# Mutating a minibinder against a NifU-family SUF protein

The target is a SUF system FeS assembly protein of the NifU family, from the bacterial candidate phyla: MDDLYRSELMEIYKDPSHHGNLNNPSVVLEKQNAFCGDKLHLSIKIKNNIIEDAKFEGSLCFVSIIGAEFLIEEIIGKTIEEAKKIDQKKLLELINLNLSTSRVACATLTLKALQEALKKYDKKD

The starting design is an 88-residue helical minibinder: NPSESSPELRALARRKLDFALYYSDPDFILQDALFALFDVIKEGIKRGMTKEEVRAIVREALEEFREDFPDFDEIMEIFERALDEFFQ

In silico complex, binder last:
């Protein structure tokens, strides 16, 4: 890992912009990574079919927090349909790290939660 | 003695380093050790520990693995920089 990029990721990990919990979310979802024991709570605010905001919290390792931050930054401002098209390949490209198999599971925890949350949101109607 | 200030953090550090060493593919051992150390530092901060307490615990845990890690001096160097950055 490049020293400059490592420092950039550490700054995100120290103070994640999207950490927290939304007061009036449109949908929430909890997810656990059975492999490493991470627990995630994802809250999403949707208005006019646009993802307006999202926050995450929980018991999360370094790579899981990095994955959540990059994903949420990507989906804010997108439509539900656009957000549904984001897959693991795209997220790993955004993170720009060559990760072991176990760390890929950490990196994609929030993506799996997002996919389930958007399915849950669609069923409300 | 700072290295004895949290048996729980010491156990966590030892477990994460052991996992990084024996669960990772050889090409990822350095990376996974560093991720483990970052997680231990943040846990120490969450517990309200001082920089010196966290340093003492992690250095002692790392020394147990000195002969096992192929890039030990690099791991130790990056740990010390990360510790300073996290406590700024």

The target site spans an N-terminal helix (Asp3 to Lys14), the region around Cys61 and Phe62, and a loop and helix running from Leu97 to Arg103. The binder meets it mainly through helices 2 and 4. All structures and binding outcomes here come from computation rather than experiment. Each mutant is compared with the parent sequence, the best design so far, and only an improvement is carried forward.

## Phe28Met + Glu53Gln

Binder Phe28, in helix 2, rests on target Asn98, Leu99 and Ser100, while Glu53, in helix 3, has no stable partner on the target. The mutant is a better predicted binder and becomes the parent sequence. Met28 touches the same residues. Its flexible chain may fit this loop better than a rigid ring, although the two mutations are not tested separately.

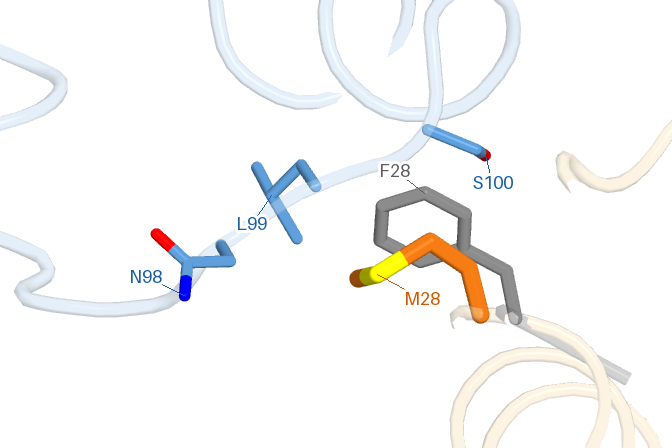
Phe28Met beside target Asn98, Leu99 and Ser100, with the old side chain gray, the new one orange and target residues blue. Throughout, dashed lines are the polar contacts of just the one model drawn; the text follows the consensus of the predictions, so the two can differ.

## Glu85Phe

Binder Glu85, in helix 4, lies against target Met10, near the like-charged Glu11, and its backbone hydrogen-bonds to Lys14. The predicted effect is neutral. Phe85 keeps the bond and packs against all three, but binder Phe38 loses target Arg6, so gains and losses may cancel.

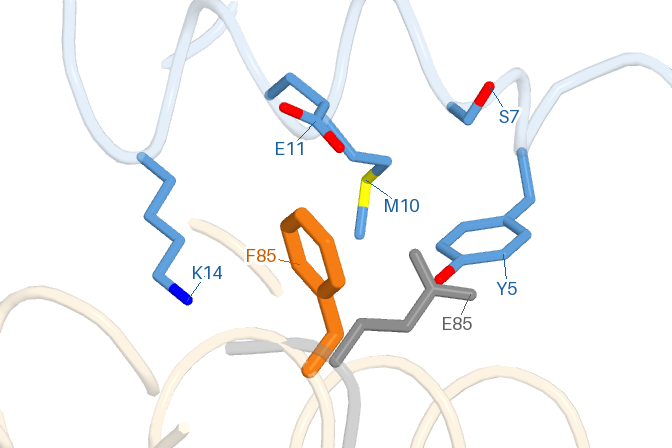
Glu85Phe with target Met10, Glu11 and Lys14.

## Ala36Gly + Phe38Tyr + Phe79Leu

In binder helix 2, Ala36 grazes target Arg103 and Phe38 sits on Arg6, Met10 and Phe62; Phe79, in helix 4, makes no lasting target contact. The combination is expected to hurt. Contacts at these positions are unchanged and offer no explanation, though glycine could weaken the helix and leucine could alter internal packing.

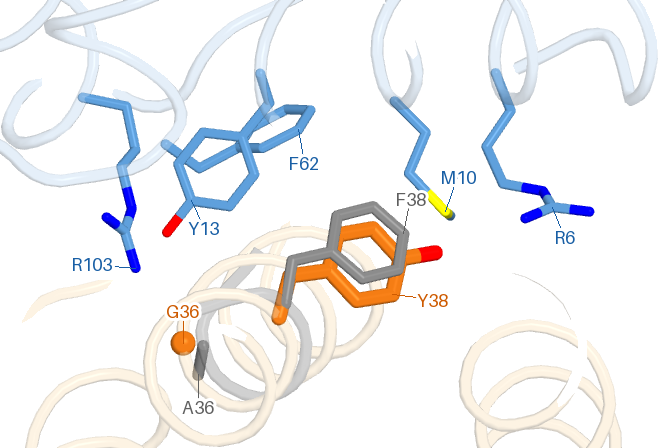
Phe38Tyr and Ala36Gly with target Arg6, Met10, Phe62 and Arg103.

## Ala36Gln + Phe38Ile + Glu85Leu

This mutant changes binder Ala36, at the edge of target Arg103, along with Phe38 and Glu85, which both touch target Met10. It is a much poorer predicted binder, with no reliable docked arrangement. Isoleucine may cover Met10 and Phe62 less well than a ring, but any of the mutations could be responsible.

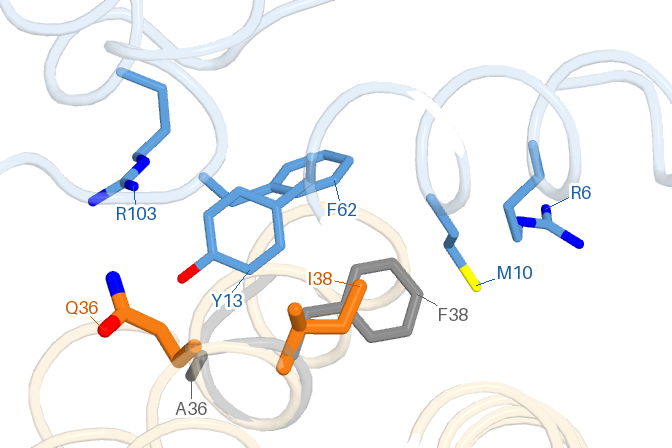
Phe38Ile and Ala36Gln with target Arg6, Met10, Phe62 and Arg103.

## Ser24Ala

Binder Ser24 occupies a loop and has no persistent contact with the target. Its replacement is computed to be unfavorable. Ala24 makes no stable contact either, so the interface does not explain the result; the serine hydroxyl may help shape the loop.

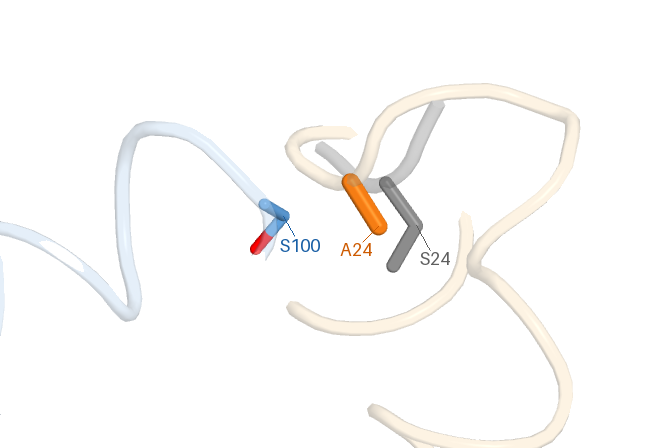
Ser24Ala near target Ser100.

## Gln31Ile + Arg81Trp + Glu85Arg

Binder Gln31 hydrogen-bonds to the backbone of target Asn98, Arg81 forms a salt bridge with Asp3, and Glu85 lies by Met10 and Lys14. The predicted effect is strongly negative, and the binder cannot be placed with confidence. Two polar links become impossible, and Arg85 would bring positive charge toward target Arg6 and Lys14, all plausible costs.

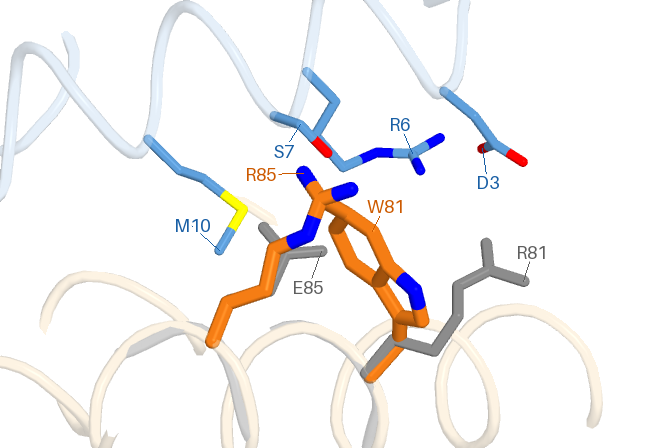
Glu85Arg and Arg81Trp overlaid on the parent pose, with target Asp3, Arg6, Ser7 and Met10.

## Phe35Trp + Phe38Tyr + Lys42Met

Along binder helix 2, Phe35 contacts target Phe62, Val63, Leu99 and Arg103; Phe38 contacts Arg6, Met10 and Phe62; and Lys42 lies on Tyr13, hydrogen-bonding to its backbone. The set is expected to help, and all three mutations enter the parent sequence.

Trp35 additionally reaches target Met1 and Leu97, Tyr38 keeps Met10 and Phe62, and Met42 spans Tyr13, Cys61 and Phe62. The salt bridge to target Arg103 passes from binder Asp32 to Asp39. Broader hydrophobic coverage probably outweighs the loss of several hydrogen bonds, though no single mutation can take the credit.

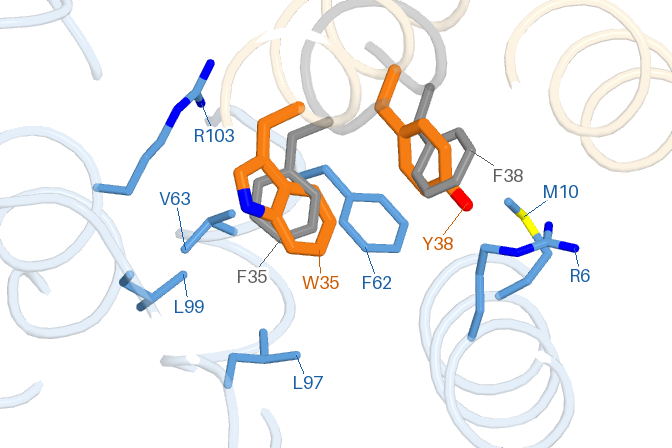
Phe35Trp and Phe38Tyr with target Met10, Phe62, Val63, Leu97, Leu99 and Arg103.

## Phe86Tyr

Binder Phe86, in helix 4, nestles against target Met10, Tyr13 and Phe62. Adding one hydroxyl is computed to be highly unfavorable, leaving no dependable model of the complex. This largely nonpolar patch probably lacks either room or a hydrogen-bonding partner for it.

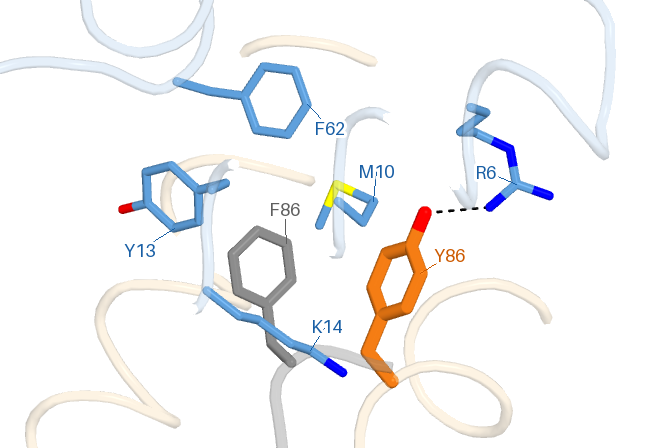
Phe86Tyr with target Met10, Tyr13 and Phe62.

## Tyr38Trp + Asp39Leu + Phe86Ile

Binder Tyr38 and Phe86 share target Met10 and Phe62. Asp39 touches target Cys61, hydrogen-bonds to the Phe62 backbone and pairs with Arg103. The mutant is a far poorer predicted binder, and its placement is uncertain. Leucine cannot make the aspartate's polar bonds, and reshaping both aromatic positions may compound the loss.

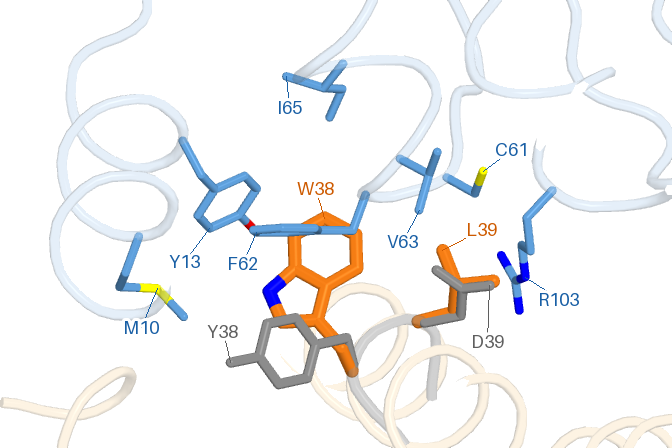
Tyr38Trp and Asp39Leu overlaid on the parent pose, with target Met10, Cys61, Phe62 and Arg103.

## Trp35Phe + Tyr38Phe + Met42Phe

Binder Trp35, Tyr38 and Met42 all meet target Phe62, and between them cover Met1, Met10, Tyr13, Cys61 and Leu97. Making each a phenylalanine is expected to hurt severely. Phe35 loses target Met1 and Leu97, Phe38 leaves Phe62, and Phe42 trades Cys61 and Phe62 for Lys14. Shape apparently matters as well as hydrophobicity.

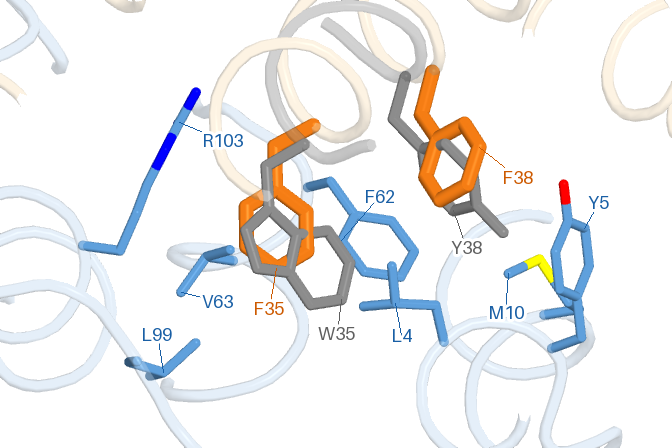
Trp35Phe and Tyr38Phe with target Leu4, Tyr5, Met10, Phe62 and Arg103.

## Ala36Ser + Glu85Ile + Phe86Tyr

Binder Ala36 skims target Arg103, Glu85 now pairs with Arg6 and bonds to Lys14, and Phe86 contacts Met10, Tyr13 and Phe62. The predicted effect is markedly negative. Ser36 gains a hydrogen bond to target Arg103, but Ile85 and Tyr86 touch only Met10. Given its result alone, Phe86Tyr could account for the decline.

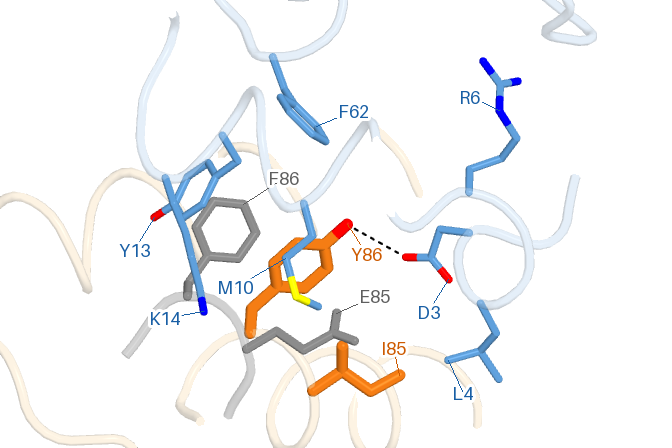
Phe86Tyr and Glu85Ile with target Arg6, Met10, Tyr13, Lys14 and Phe62.

## Phe19Ile + Tyr38Phe + Phe86Trp

Binder Phe19, in helix 1, leans on target Ser102, while Tyr38 and Phe86 flank Met10 and Phe62. The combination is computed to be very unfavorable. Ile19 loses its contact, Phe38 touches only target Leu4, and Trp86 holds Tyr13 and Phe62 but not Met10. Both rings thus leave Met10, perhaps because the larger indole disturbs their packing.

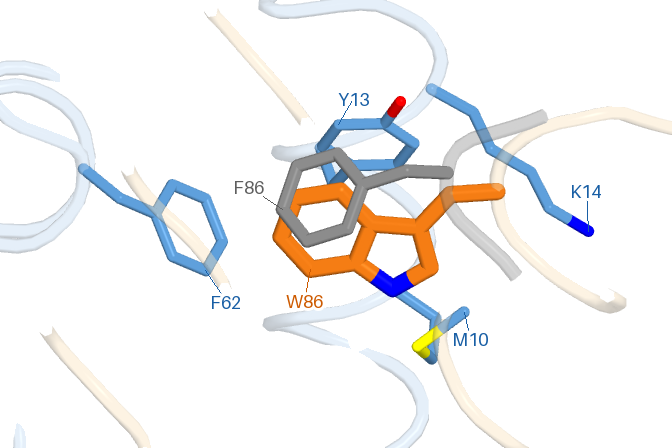
Phe86Trp with target Met10, Tyr13, Lys14 and Phe62.

## Asp25Glu

Binder Asp25 lies in the loop before helix 2, without a consistent target contact. The predicted effect is positive, and Glu25 joins the parent sequence. It packs against target Ser100 and hydrogen-bonds to both the backbone and side chain of Thr101. The extra methylene probably brings the carboxylate within comfortable reach of these donors.

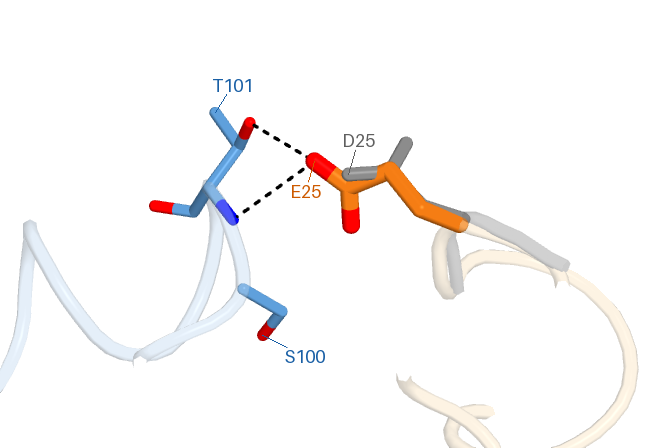
Asp25Glu with target Ser100 and Thr101.

## Ala36Gly + Phe86Tyr

Binder Ala36 only brushes target Arg103, whereas Phe86 engages Met10, Tyr13 and Phe62. This mutant is a substantially poorer predicted binder. Gly36 remains peripheral, Tyr86 retains only target Met10, and binder Asp39 loses its salt bridge to target Arg103, which pairs with Asp32 instead. The hydroxyl is again the likeliest cause.

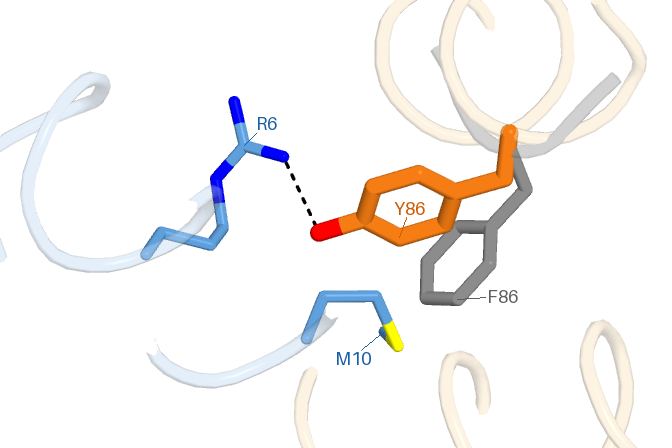
Phe86Tyr, with the old binder overlaid on the new pose, beside target Arg6 and Met10.

## Glu77Arg

Binder Glu77, in helix 4, does not steadily engage the target. Reversing its charge leaves predicted binding essentially unchanged, so glutamate stays. Arg77 finds no partner either, consistent with a position outside the interface.

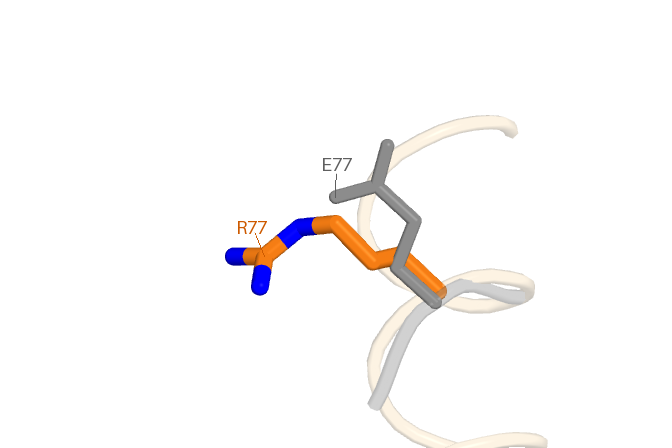
Glu77Arg, with no target residue near enough to draw.

## Asp39Gln + Phe86Leu + Gln88Phe

Binder Asp39 links target Cys61, Phe62 and Arg103, Phe86 sits on Met10, Tyr13 and Phe62, and the terminal Gln88 bonds to Lys14 through its backbone. The changes are expected to hurt greatly, and no trustworthy pose emerges. Glutamine cannot form a salt bridge and leucine offers less surface than phenylalanine; either may contribute.

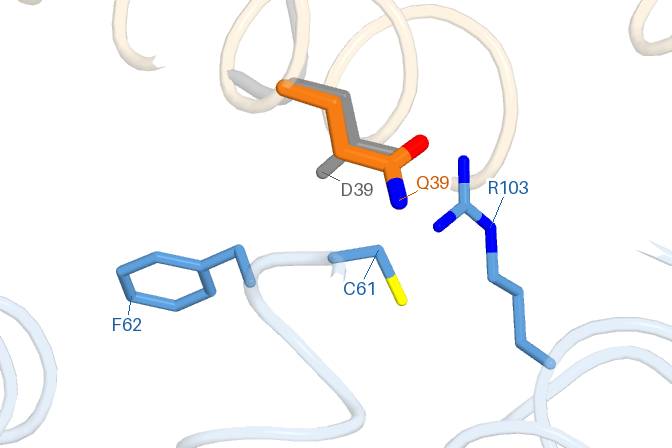
Asp39Gln overlaid on the parent pose, with target Cys61, Phe62 and Arg103.

## Tyr23Asn + Met28Phe + Glu43Gln

Binder Met28 lies along target Asn98, Leu99 and Ser100, while Tyr23 and Glu43 have no regular target contacts in the parent sequence. The mutant is computed to be unfavorable. Phe28 keeps the same neighbors and Asn23 touches target Phe35, but the binder shifts: its Asp39 loses target Arg103 and its Met42 loses Cys61. This fits a preference for methionine at 28 without isolating it.

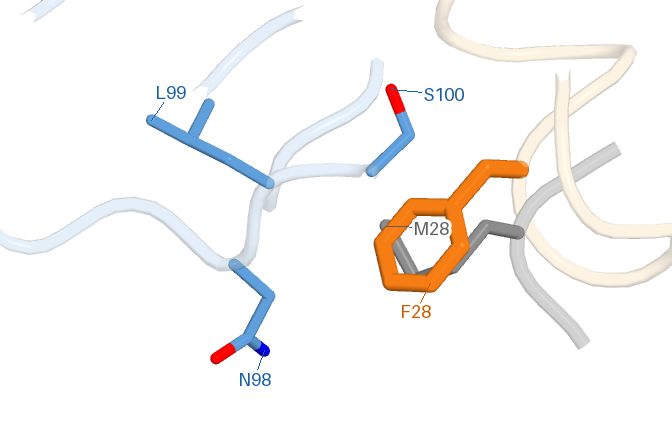
Met28Phe with target Asn98, Leu99 and Ser100.

## The resulting design

The best design carries Asp25Glu + Phe28Met + Phe35Trp + Phe38Tyr + Lys42Met + Glu53Gln. It is a far better predicted binder than the starting design, with a confidently modelled interface.

Its sequence is: NPSESSPELRALARRKLDFALYYSEPDMILQDALWALYDVIMEGIKRGMTKEQVRAIVREALEEFREDFPDFDEIMEIFERALDEFFQ

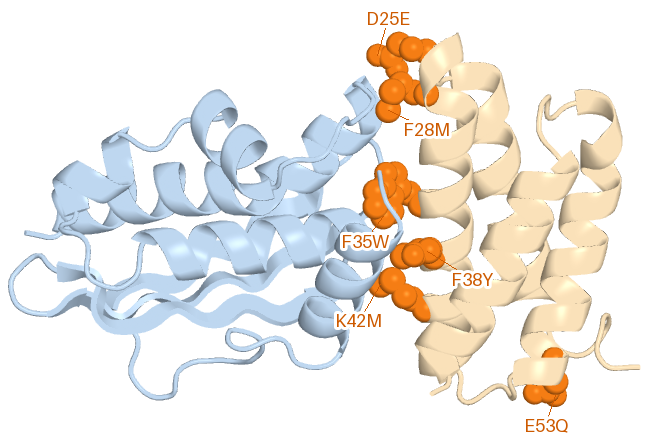
The whole final complex, with the target pale blue, the binder pale orange and side chains that differ from the start as orange spheres.

## What the target asks of a binder

The predictions favor a hydrophobic cluster around target Phe62. Binder Trp35 extends it toward target Val63 and Leu97, Tyr38 toward Met10, and flexible Met42 toward Tyr13 and Cys61; these three are supported as a set. Binder position 86 calls for phenylalanine against target Met10, Tyr13 and Phe62, while methionine appears to suit position 28, against the target's Asn98–Ser100 loop.

Around this cluster, the models favor well-placed charges: binder Glu25 reaching target Thr101, Asp39 engaging Arg103 and the Phe62 backbone, and Arg81 pairing with Asp3. Glu25 is the only one whose predicted benefit is shown by a single mutation.

The clearest changes to avoid are Phe86Tyr and Ser24Ala, each computed to be unfavorable alone. Every other mutant that replaces Phe86, and each that replaces Asp39 or Arg81, is also a much poorer predicted binder, though always with accompanying mutations. Phenylalanine at 85 and arginine at 77 are tolerated but bring no predicted gain.